# Substitutions in a Nanobody Facing the Protein Component of Ribonuclease P

The target is the ribonuclease P protein component from a Chloroflexota bacterium, possibly a single domain of it. In bacteria this small protein assists the catalytic RNA that trims precursor tRNAs. The binder is a nanobody of 124 residues, numbered sequentially along the chain.

Target sequence: MKKELRIRKPLDFSHVYTNGRSWVNGLLVLKALHVDNSHESRFGFTVARRTGNTVVRNTVKRRLRESVRHTLVKDGWDMIFVARQKAAVVSYQELRDAVQSILSKANLLTIDRQEKT

Starting binder sequence: QVKLEESGGGSVQTGGSLRLTCAASGRTFDIFVMGWFRQAPGKEREFVSGIDLIRGSTGYADSVKGRFTISRDNAKNTVDLQMNSLKPEDTAIYYCAAGDVDATLRRPKDMDYWGQGTQVTVSS

Backbone model:
């Protein structure tokens, strides 16, 4: 299975934070910035500080990353997912549903396989 | 790591104005609320004003409402506090603070990051 592409550079994170749009639901914040339709989308993952200790936050981040990896999304975007405090106490399925919901709100879901360019 | 730096403090006479600026730097992705707290000698740190960086809503302590205005500049990652009609009781150290998406603006314990503080002195 192909691993998702990650946003690596601090400047690229900053561009999304500064210039992107934001969506919120009960479990997540999504910040997303359109970059270029010819490139695969890239992902960042963070967890709210109040979620718990390092072990808890790492577990939530891992579940969040896995949820996004199994979701078909449009190409051409840099997307940062922030797990809110409540994400630590919900089931994995509830987290997956929240990922689907916030991507739907942002109109970033696709029903078809993303094409490479 | 997030760093908050205040500027704009100083001395002014009663009725005067000051503008405080808080600049956030570093990895600011965890910052979703920003605000100002103040502490006078011998008193507890108290909420002055805050802003939700996602929804844009603002809050003010009753003692400053109508005199102080909080605003943000997304491009500069700054939050400003315009303080008008200053009174001697506004004399305090003013601290910038920031918290995550679940922080309650009015609660100091919810804030994850704090600036060093800037002195505001209002003389009679």
């Amino acid at each position: 299975m192909k691993k998702e592409l990650r946003i690596r550079k601090p400047l690229d994170f900053s561009h999304v934070y500064t210039n992107g749009r934001s969506w919120v639901n009960g479990l997540l914040v999504l910040k997303a910035l359109h970059v270029d339709n010819s490139h695969e989308s890239r992902f960042g993952f963070t967890v709210a500080r109040r979620t718990g200790n390092t072990v808890v936050r790492n577990t939530v981040k891992r579940r969040l990353r896995e949820s996004v990896r199994h979701t078909l999304v449009k190409d051409g975007w840099d997307m940062i997912f922030v797990a809110r405090q409540k994400a630590a106490v919900v089931s994995y399925q509830e987290l997956r549903d929240a990922v689907q919901s916030i991507l739907s709100k942002a109109n970033l879901l696709t029903i078809d396989r993303q094409e490479k360019t | 790591q997030v760093k908050l730096e205040e500027s704009g403090g100083g001395s002014v006479q009663t009725g005067g104005s000051l503008r405080l600026t808080c600049a956030a730097s570093g990895r600011t992705f965890d910052i979703f609320v920003m605000g100002w707290f103040r502490q006078a000698p011998g008193k507890e740190r108290e909420f002055v004003s805050g802003i939700d960086l996602i929804r844009g809503s603002t809050g003010y302590a009753d003692s400053v409402k109508g005199r102080f205005t909080i605003s943000r500049d997304n491009a500069k990652n700054t939050v400003d506090l315009q303080m008008n009609s200053l009174k001697p009781e506004d004399t305090a150290i003013y601290y910038c603070a920031a918290g995550d998406v679940d922080a309650t603006l009015r609660r100091p314990k919810d804030m994850d990051y704090w600036g060093q503080g800037t002195q505001v002195t209002v003389s009679s």

Structures and outcomes alike are computed: each verdict rests on a model's estimate of the interface, not on a laboratory assay.

In the starting pose, CDR1 lies against a target helix and neighbouring strands. Phe29 rests on target Phe13 and Tyr17, the backbone of Ile31 hydrogen-bonds to Tyr17, and Phe32 covers Val29, Lys31 and Val82. Ile54 of CDR2 adds a contact with Val29. CDR3 brings acids to a basic region: Asp100 and Asp110 meet target Arg50, Asp102 pairs with Arg84, and Asp112 and Tyr113 sit against Arg49. Val101 lies between Val29 and Arg84.

Each step below modifies the incumbent, the best design so far. A step predicted to improve on the incumbent replaces it; otherwise the incumbent stands.

## 1. F32P and D100E

F32P removes the CDR1 ring that covers target Val29, Lys31 and Val82. D100E lengthens a CDR3 acid that forms a salt bridge with Arg50, hydrogen-bonds through its side chain to the backbone of Arg49 and Arg50, and touches Ala48. With F32P and D100E, the predicted association of this binder with the target seems to deteriorate, and the starting design remains the incumbent. The model places neither new residue reliably, so no replacement contacts can be read. Proline offers much less apolar surface than phenylalanine, which may contribute; the share due to D100E is unresolved.

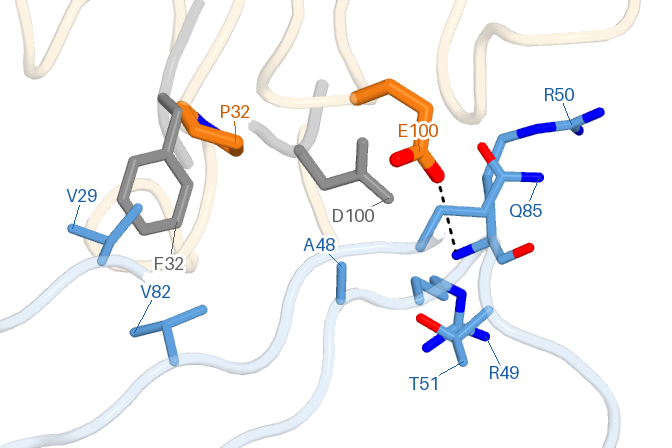
Close-up of D100E and F32P, with the old side chains in gray, the new ones in orange and target residues, including Val29, Arg49, Arg50 and Val82, in blue. In every panel, a dashed line is a polar contact in that particular model; a bond that most other predictions lack is treated as absent in the text.

## 2. F29L and D100W

F29L replaces the CDR1 ring resting on target Phe13 and Tyr17 with a smaller aliphatic chain. D100W replaces the acid that pairs with Arg50 and reaches the backbone of Arg49 and Arg50. Assessed together in the model, F29L and D100W underperform the incumbent, which is retained. The variant's interface is too uncertain to assign contacts. A likely factor is that tryptophan, being uncharged, cannot restore the salt bridge to Arg50, although F29L may also matter.

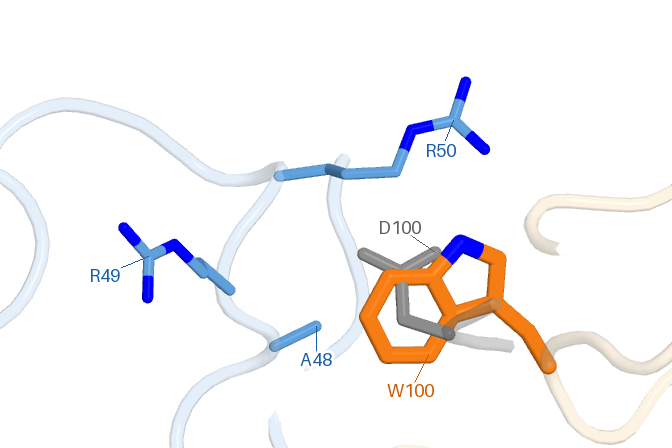
Close-up of D100W beside target Ala48, Arg49 and Arg50.

## 3. F29Y and I31V

Both substitutions are conservative and lie in CDR1. F29Y adds a hydroxyl to the ring on target Phe13 and Tyr17; I31V shortens a residue whose backbone hydrogen-bonds to Tyr17. Bearing the F29Y and I31V substitutions, the binder is predicted to bind the target with about the same strength, and neither is carried forward. Tyr29 keeps Tyr17 but exchanges Phe13 for Thr46, while Val31 preserves the hydrogen bond. That bond comes from the backbone, which probably explains why a shorter side chain is tolerated.

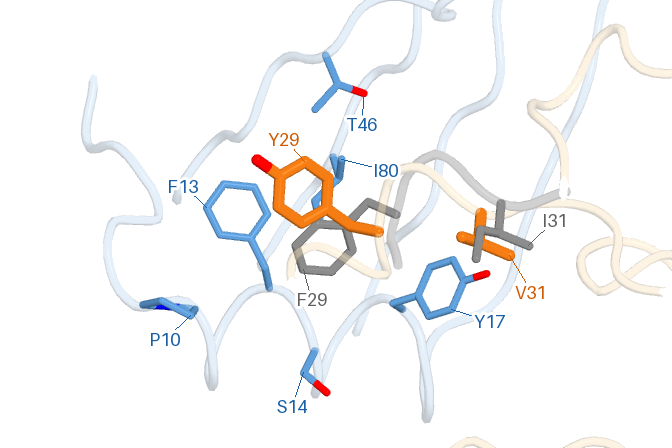
Close-up of F29Y and I31V near target Phe13, Tyr17 and Thr46.

## 4. R27Y and Y113E

Arg27, at the start of CDR1, has no steady contact with the target. Tyr113, at the end of CDR3, packs against and hydrogen-bonds to target Arg49. For the variant with R27Y and Y113E, we'd expect binding to be on par with the incumbent's, which stays in place. Tyr27 now touches Pro10 and Glu113 forms a salt bridge with Arg49, while Phe29 loses Phe13. The new charge pairing may offset what the tyrosine supplied, leaving little net change.

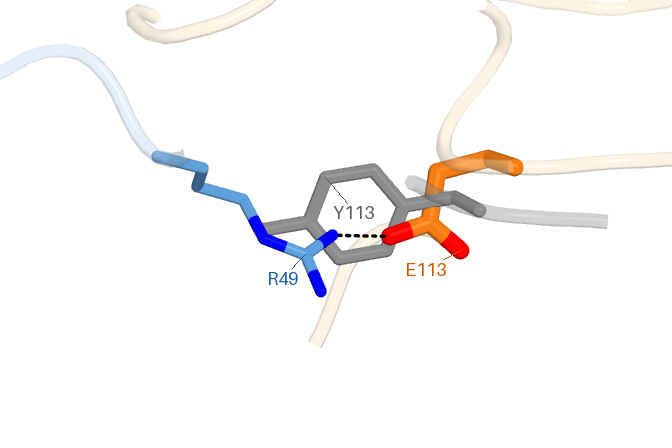
Close-up of Y113E beside target Arg49.

## 5. F32M, D100R and D102I

F32M exchanges the aromatic ring over target Val29, Lys31 and Val82 for a flexible chain. D100R reverses the charge facing Arg50. D102I removes a second acid, one that pairs with Arg84, contacts Gln85 and hydrogen-bonds to its backbone. Applied to the incumbent, F32M, D100R and D102I together are predicted to disfavor binding, and the incumbent is unchanged. No trustworthy contacts emerge for the three new residues. Placing arginine where an acid had faced Arg50 probably introduces repulsion, but the step does not separate the three effects.

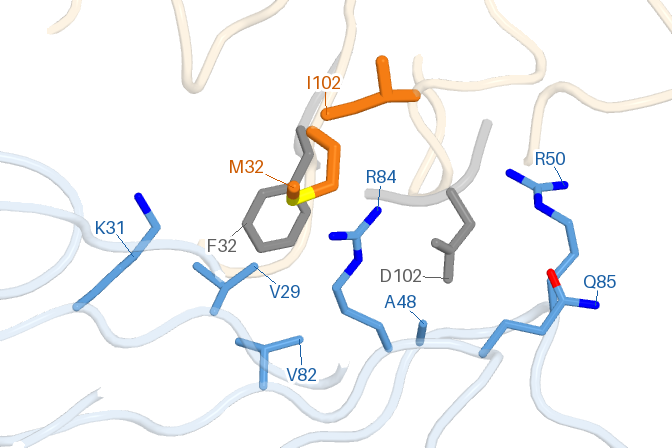
Close-up of D102I and F32M, laid onto the earlier design's pose, with target residues including Val29, Arg84 and Gln85.

## 6. I54Y and D102Y

Ile54, in CDR2, packs on target Val29. Asp102, in CDR3, forms the salt bridge with Arg84 and the hydrogen bond to the backbone of Gln85. With I54Y and D102Y, the modelled association of this binder with the target seems to deteriorate; the incumbent stands. Again the new side chains cannot be positioned with confidence. Tyrosine is neutral at ordinary pH, so losing the charge opposite Arg84 is a plausible cause, with the bulkier residue 54 a possible second one.

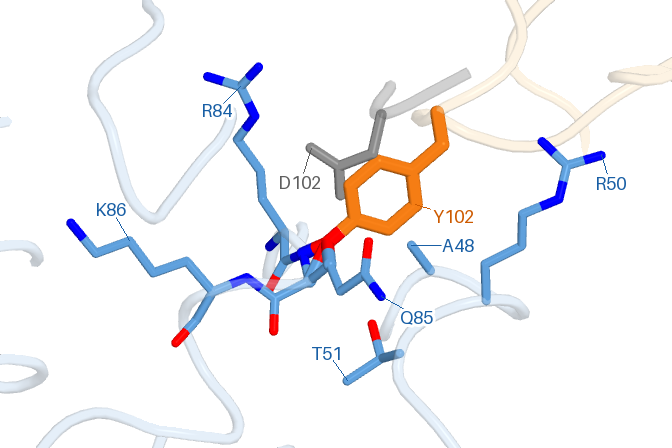
Close-up of D102Y near target Arg50, Arg84 and Gln85.

## 7. I31E and I54Q

I31E places an acid at the CDR1 position whose backbone bonds to target Tyr17. I54Q replaces the aliphatic CDR2 contact with Val29 by a polar amide. Assessed with I31E and I54Q, the binder is predicted to underperform the incumbent, which is kept. The altered contacts are not resolved. Both substitutions swap an apolar side chain for a polar one, a probable cost next to the target's valines, though their contributions remain joined.

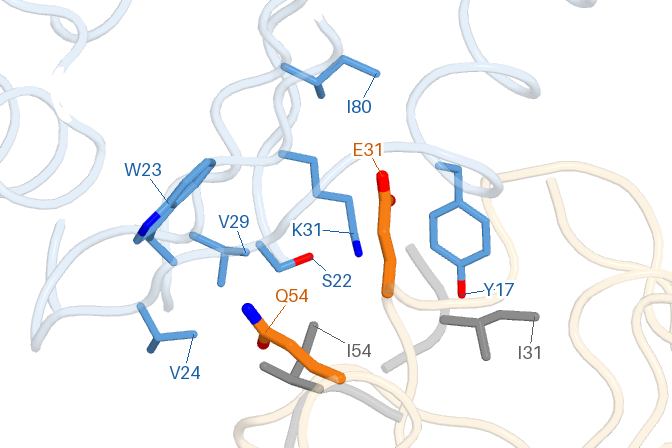
Close-up of I54Q and I31E, laid onto the earlier design's pose, with target residues including Tyr17, Val24 and Val29.

## 8. V101F and Y113F

Val101, in CDR3, packs on target Val29 and Arg84. Tyr113 stacks its contacts on Arg49, including a hydrogen bond that phenylalanine's side chain cannot make. Bearing the V101F and Y113F substitutions, the binder is predicted to bind the target less strongly, and both are dropped. The model gives no dependable placement for either ring. Phenylalanine is much larger than valine, so crowding at position 101 is one possible reason, but Y113F may share the blame.

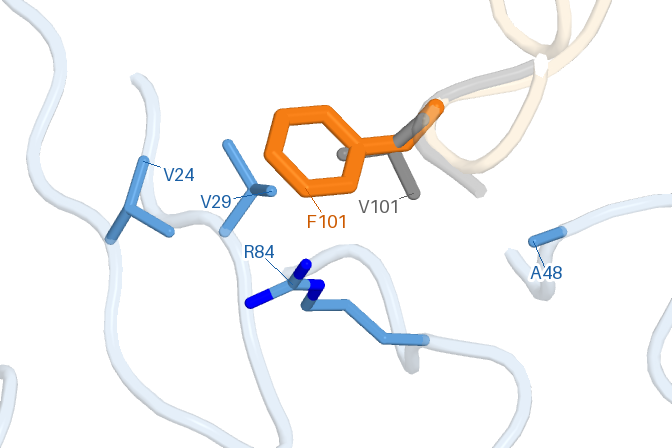
Close-up of V101F near target Val29, Ala48 and Arg84.

## 9. T28I and D30M

Two neighbouring CDR1 residues change from polar to apolar. Thr28 makes only marginal contact with target Tyr17, and Asp30 only marginal contact with Arg49. For the variant with T28I and D30M, we'd expect binding to be much stronger than the incumbent's; it becomes the new incumbent, carrying both substitutions forward. Ile28 packs on Ser14 and Tyr17, and Met30 on Arg49. Elsewhere, Phe29 gains Pro10, Ile54 gains Ser22 and Val101 gains Val82, while Phe32 loses Val29 and Tyr113 loses Arg49 altogether. The added apolar surface in CDR1 probably outweighs those losses, though the two substitutions are not tested apart.

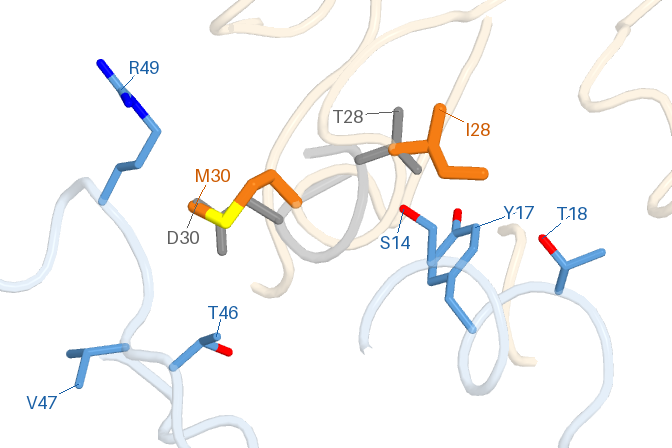
Close-up of T28I and D30M near target Ser14, Tyr17, Thr46 and Arg49.

## 10. F29W and V101P

In the new incumbent, Phe29 touches target Pro10, Phe13, Tyr17 and Thr46, and Val101 touches Val29, Val82 and Arg84. F29W enlarges the first; V101P replaces the second with a more rigid residue. Applied to the incumbent, F29W and V101P together are predicted to favor binding, and both are carried forward. Trp29 keeps Pro10, Phe13 and Tyr17, and Pro101 keeps Val29 and Arg84. Met30 gains Thr46, Phe32 regains Val29 but loses Lys31, and Asp110 adds a salt bridge with Arg50; Asp102 no longer packs on Arg84. Tryptophan's larger aromatic surface suits this apolar patch and may help, but V101P cannot be excluded as the source.

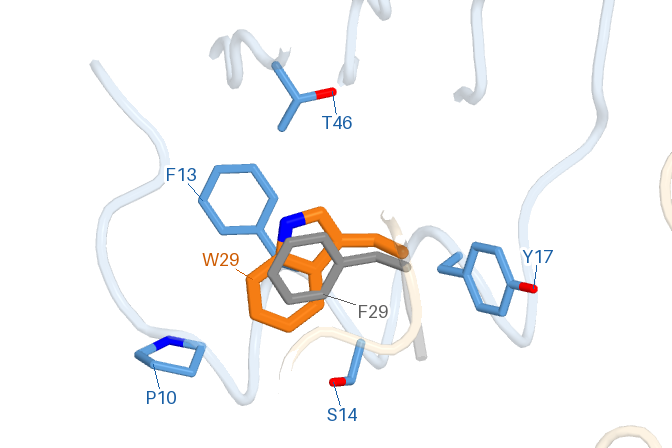
Close-up of F29W near target Pro10, Phe13, Tyr17 and Thr46.

## 11. I28S, W29Y and D102S

This step alters two recently introduced CDR1 residues and one original CDR3 acid. Ile28 packs on target Ser14 and Tyr17; Trp29 covers Pro10, Phe13 and Tyr17; Asp102 pairs with Arg84 and bonds to the backbone of Gln85, while its own backbone bonds to Arg50. With I28S, W29Y and D102S, the predicted association of this binder with the target seems to deteriorate sharply, so the incumbent remains. The predicted contacts are too unsure to describe. Serine at 102 lacks the charge that answers Arg84, and serine at 28 is small and polar; either loss could contribute.

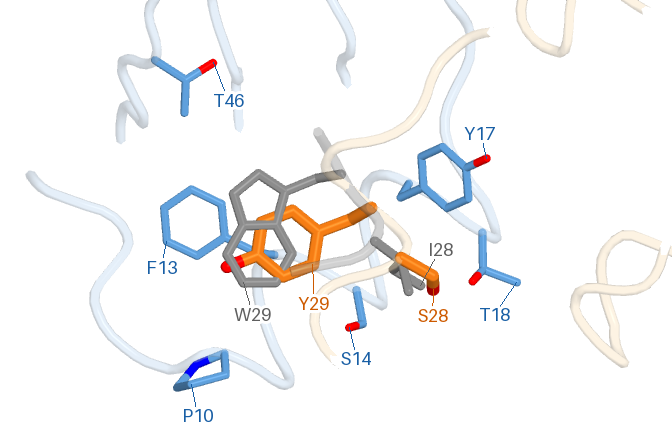
Close-up of W29Y and I28S near target Pro10, Phe13, Ser14 and Tyr17.

## 12. T104N, L105I and P108E

All three positions lie in the part of CDR3 that makes no steady contact with the target. Assessed with T104N, L105I and P108E, the binder is predicted to outperform the incumbent, and the three substitutions are carried forward. Asn104, Ile105 and Glu108 still make no steady contact, and Pro101 even loses Arg84. The contacts therefore do not explain the gain, nor do they show which substitution matters.

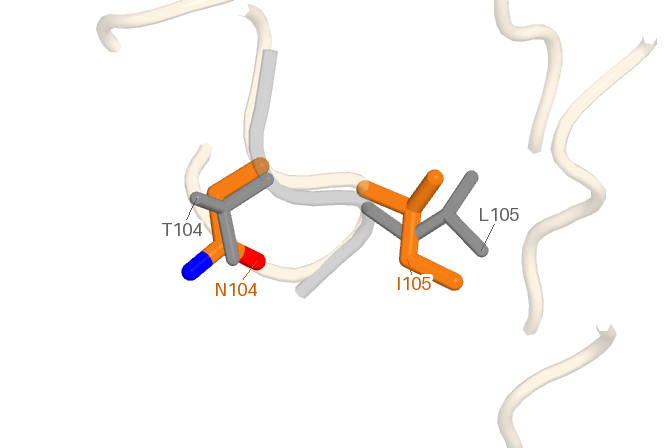
Close-up of T104N and L105I, with no target residue close enough to be drawn.

## 13. W29F and M30I

W29F returns the starting residue to a position that touches target Pro10, Phe13 and Tyr17. M30I replaces the methionine on Thr46 with a branched, shorter side chain. Bearing the W29F and M30I substitutions, the binder is predicted to bind the target less strongly, and Trp29 and Met30 are kept. Phe29 loses Pro10 but reaches Thr46; Ile30 has no steady contact. Pro101 gains Ala48, whereas Tyr113 loses Arg49. The smaller ring and shorter chain probably cover the target less well, without showing which matters more.

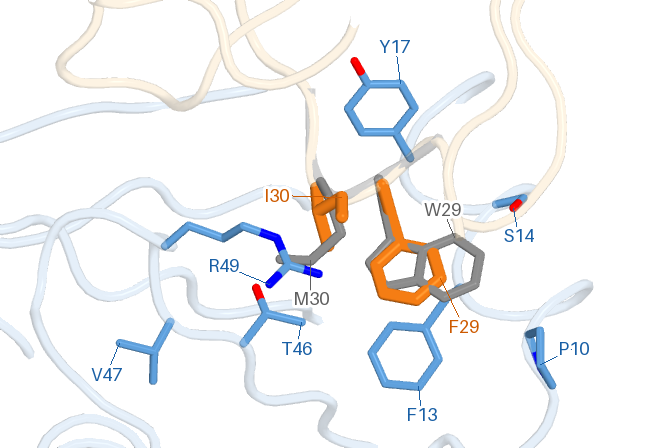
Close-up of W29F and M30I near target Pro10, Phe13, Tyr17 and Thr46.

## 14. L53P and Y113W

Leu53, in CDR2, only grazes target Tyr17, while Tyr113 packs on Arg49. For the variant with L53P and Y113W, we'd expect binding to be far weaker than the incumbent's, which is retained. Neither replacement has a pose firm enough to interpret. Proline restricts the backbone and may disturb CDR2, but the larger ring at 113 could equally be involved.

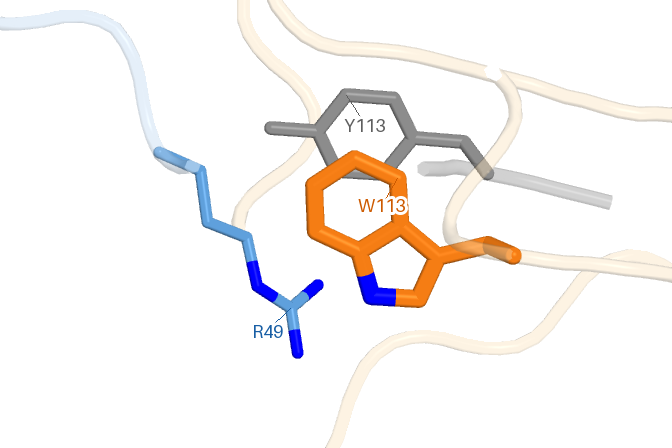
Close-up of Y113W beside target Arg49.

## 15. I28T, W29F and P101V

These substitutions restore three starting residues at once. Ile28 packs on target Ser14 and Tyr17, Trp29 on Pro10, Phe13 and Tyr17, and Pro101 on Val29. Applied to the incumbent, I28T, W29F and P101V together are predicted to disfavor binding strongly, and none is adopted. Thr28 keeps only Tyr17, and Phe29 exchanges Pro10 for Thr46. Yet Val101 regains Arg84, and Asp100 gains packing on Arg50 and hydrogen bonds to the backbone of Arg49 and Arg50. Reduced apolar surface at 28 and 29 may contribute, but the contacts alone do not account for so large a drop.

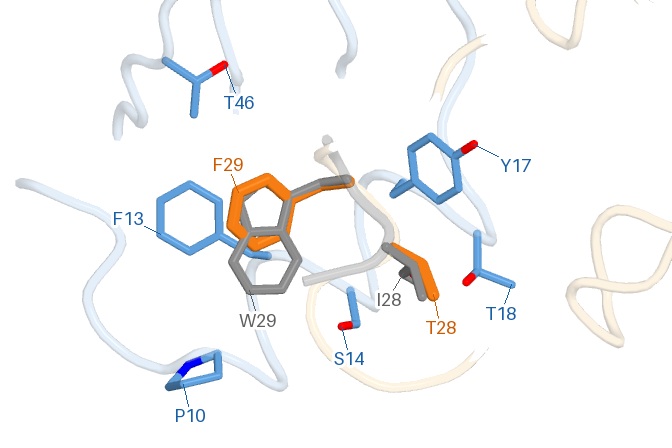
Close-up of W29F and I28T near target Pro10, Phe13, Ser14, Tyr17 and Thr46.

## 16. G26D, R55G and Y113K

Gly26 lies at the edge of CDR1, scarcely meeting target Ser14. Arg55, in CDR2, sits near the like-charged Arg84, and Tyr113 packs on Arg49. With G26D, R55G and Y113K, the computed association of this binder with the target seems to deteriorate greatly; the incumbent is unchanged. None of the new residues makes steady contact. Phe32 gains Lys31, while Asp100 trades its salt bridge with Arg50 for packing and a hydrogen bond to that residue's backbone. Lysine near Arg49 is probably unfavorable because both are positive, and removing Arg55 from Arg84 does not rescue the combination.

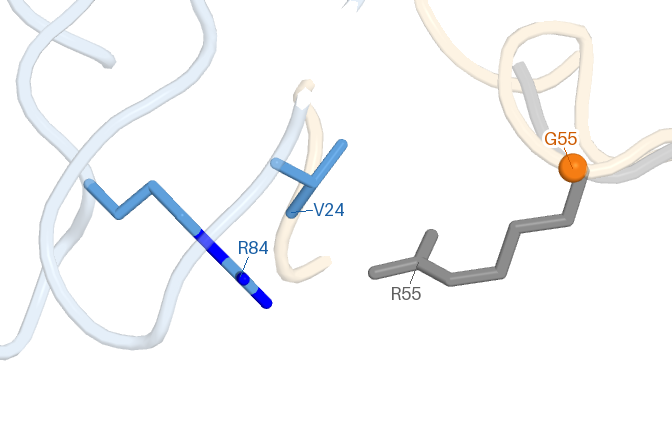
Close-up of R55G near target Val24 and Arg84.

## 17. D112K and Y113I

Both residues, at the end of CDR3, pack on target Arg49. D112K reverses a charge, and Y113I removes an aromatic ring. Assessed with D112K and Y113I, the binder is predicted to underperform the incumbent by a wide margin, and neither substitution is kept. Lys112 and Ile113 both lose Arg49, and Asp110 stops packing on Arg50, although Phe32 gains Lys31 and Asp100 packs on Arg50. Repulsion between Lys112 and the target's arginines is a likely contributor, with the loss of Tyr113 not separable from it.

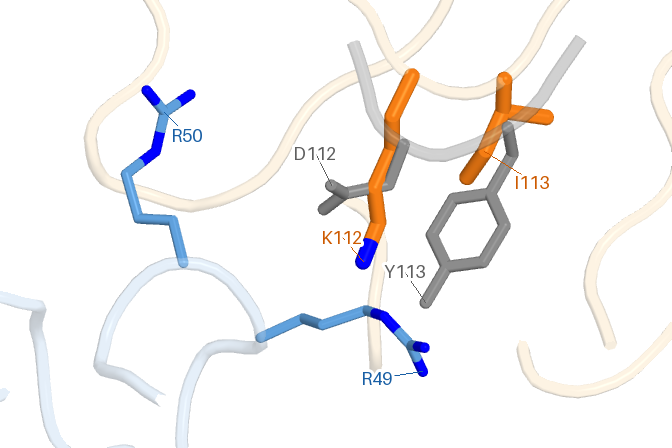
Close-up of D112K and Y113I beside target Arg49 and Arg50.

## The resulting design

The best design is the incumbent from step 12. It carries T28I, F29W, D30M, V101P, T104N, L105I and P108E, and is predicted to bind far better than the start.

Final binder sequence: QVKLEESGGGSVQTGGSLRLTCAASGRIWMIFVMGWFRQAPGKEREFVSGIDLIRGSTGYADSVKGRFTISRDNAKNTVDLQMNSLKPEDTAIYYCAAGDPDANIRREKDMDYWGQGTQVTVSS

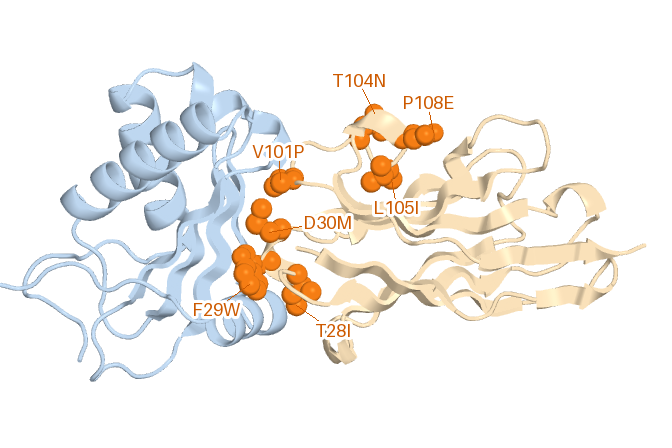
The whole final complex, with the target in pale blue, the binder in pale orange and the side chains that differ from the start as orange spheres.

## What this target wants from a binder

The predictions favor an apolar CDR1 set against the target's helix and strands. Position 28 favors isoleucine, which packs on Ser14 and Tyr17; position 29 favors a broad aromatic, with tryptophan in the best design; position 30 favors methionine. The variants that reverse these choices all fare worse, but always in combination. At 31 the backbone hydrogen bond to Tyr17 matters, and valine is tolerated. Phenylalanine at 32 and isoleucine at 54 supply apolar contacts, and no replacement tried there brings a gain.

CDR3 should present acids to the target's arginines. Aspartates at 100 and 110 serve Arg50, and aspartate at 102 serves Arg84; every substitution at 100 or 102 accompanies a decline, while 110 is never varied. Aspartate at 112 lies on Arg49, and its replacement by lysine belongs to a strongly unfavorable pair. Between the acids, position 101 seems to want a compact residue such as proline. Tyrosine at 113 is a sound choice; glutamate is roughly neutral in the starting background, whereas phenylalanine, tryptophan, lysine and isoleucine all appear in weaker combinations.

The predictions advise against positive charge facing Arg49 and Arg50, polar replacements in the apolar patch, and loss of the acids at 100 and 102. They also suggest that residues without direct contact, such as 104, 105 and 108, can matter for reasons the contacts do not reveal.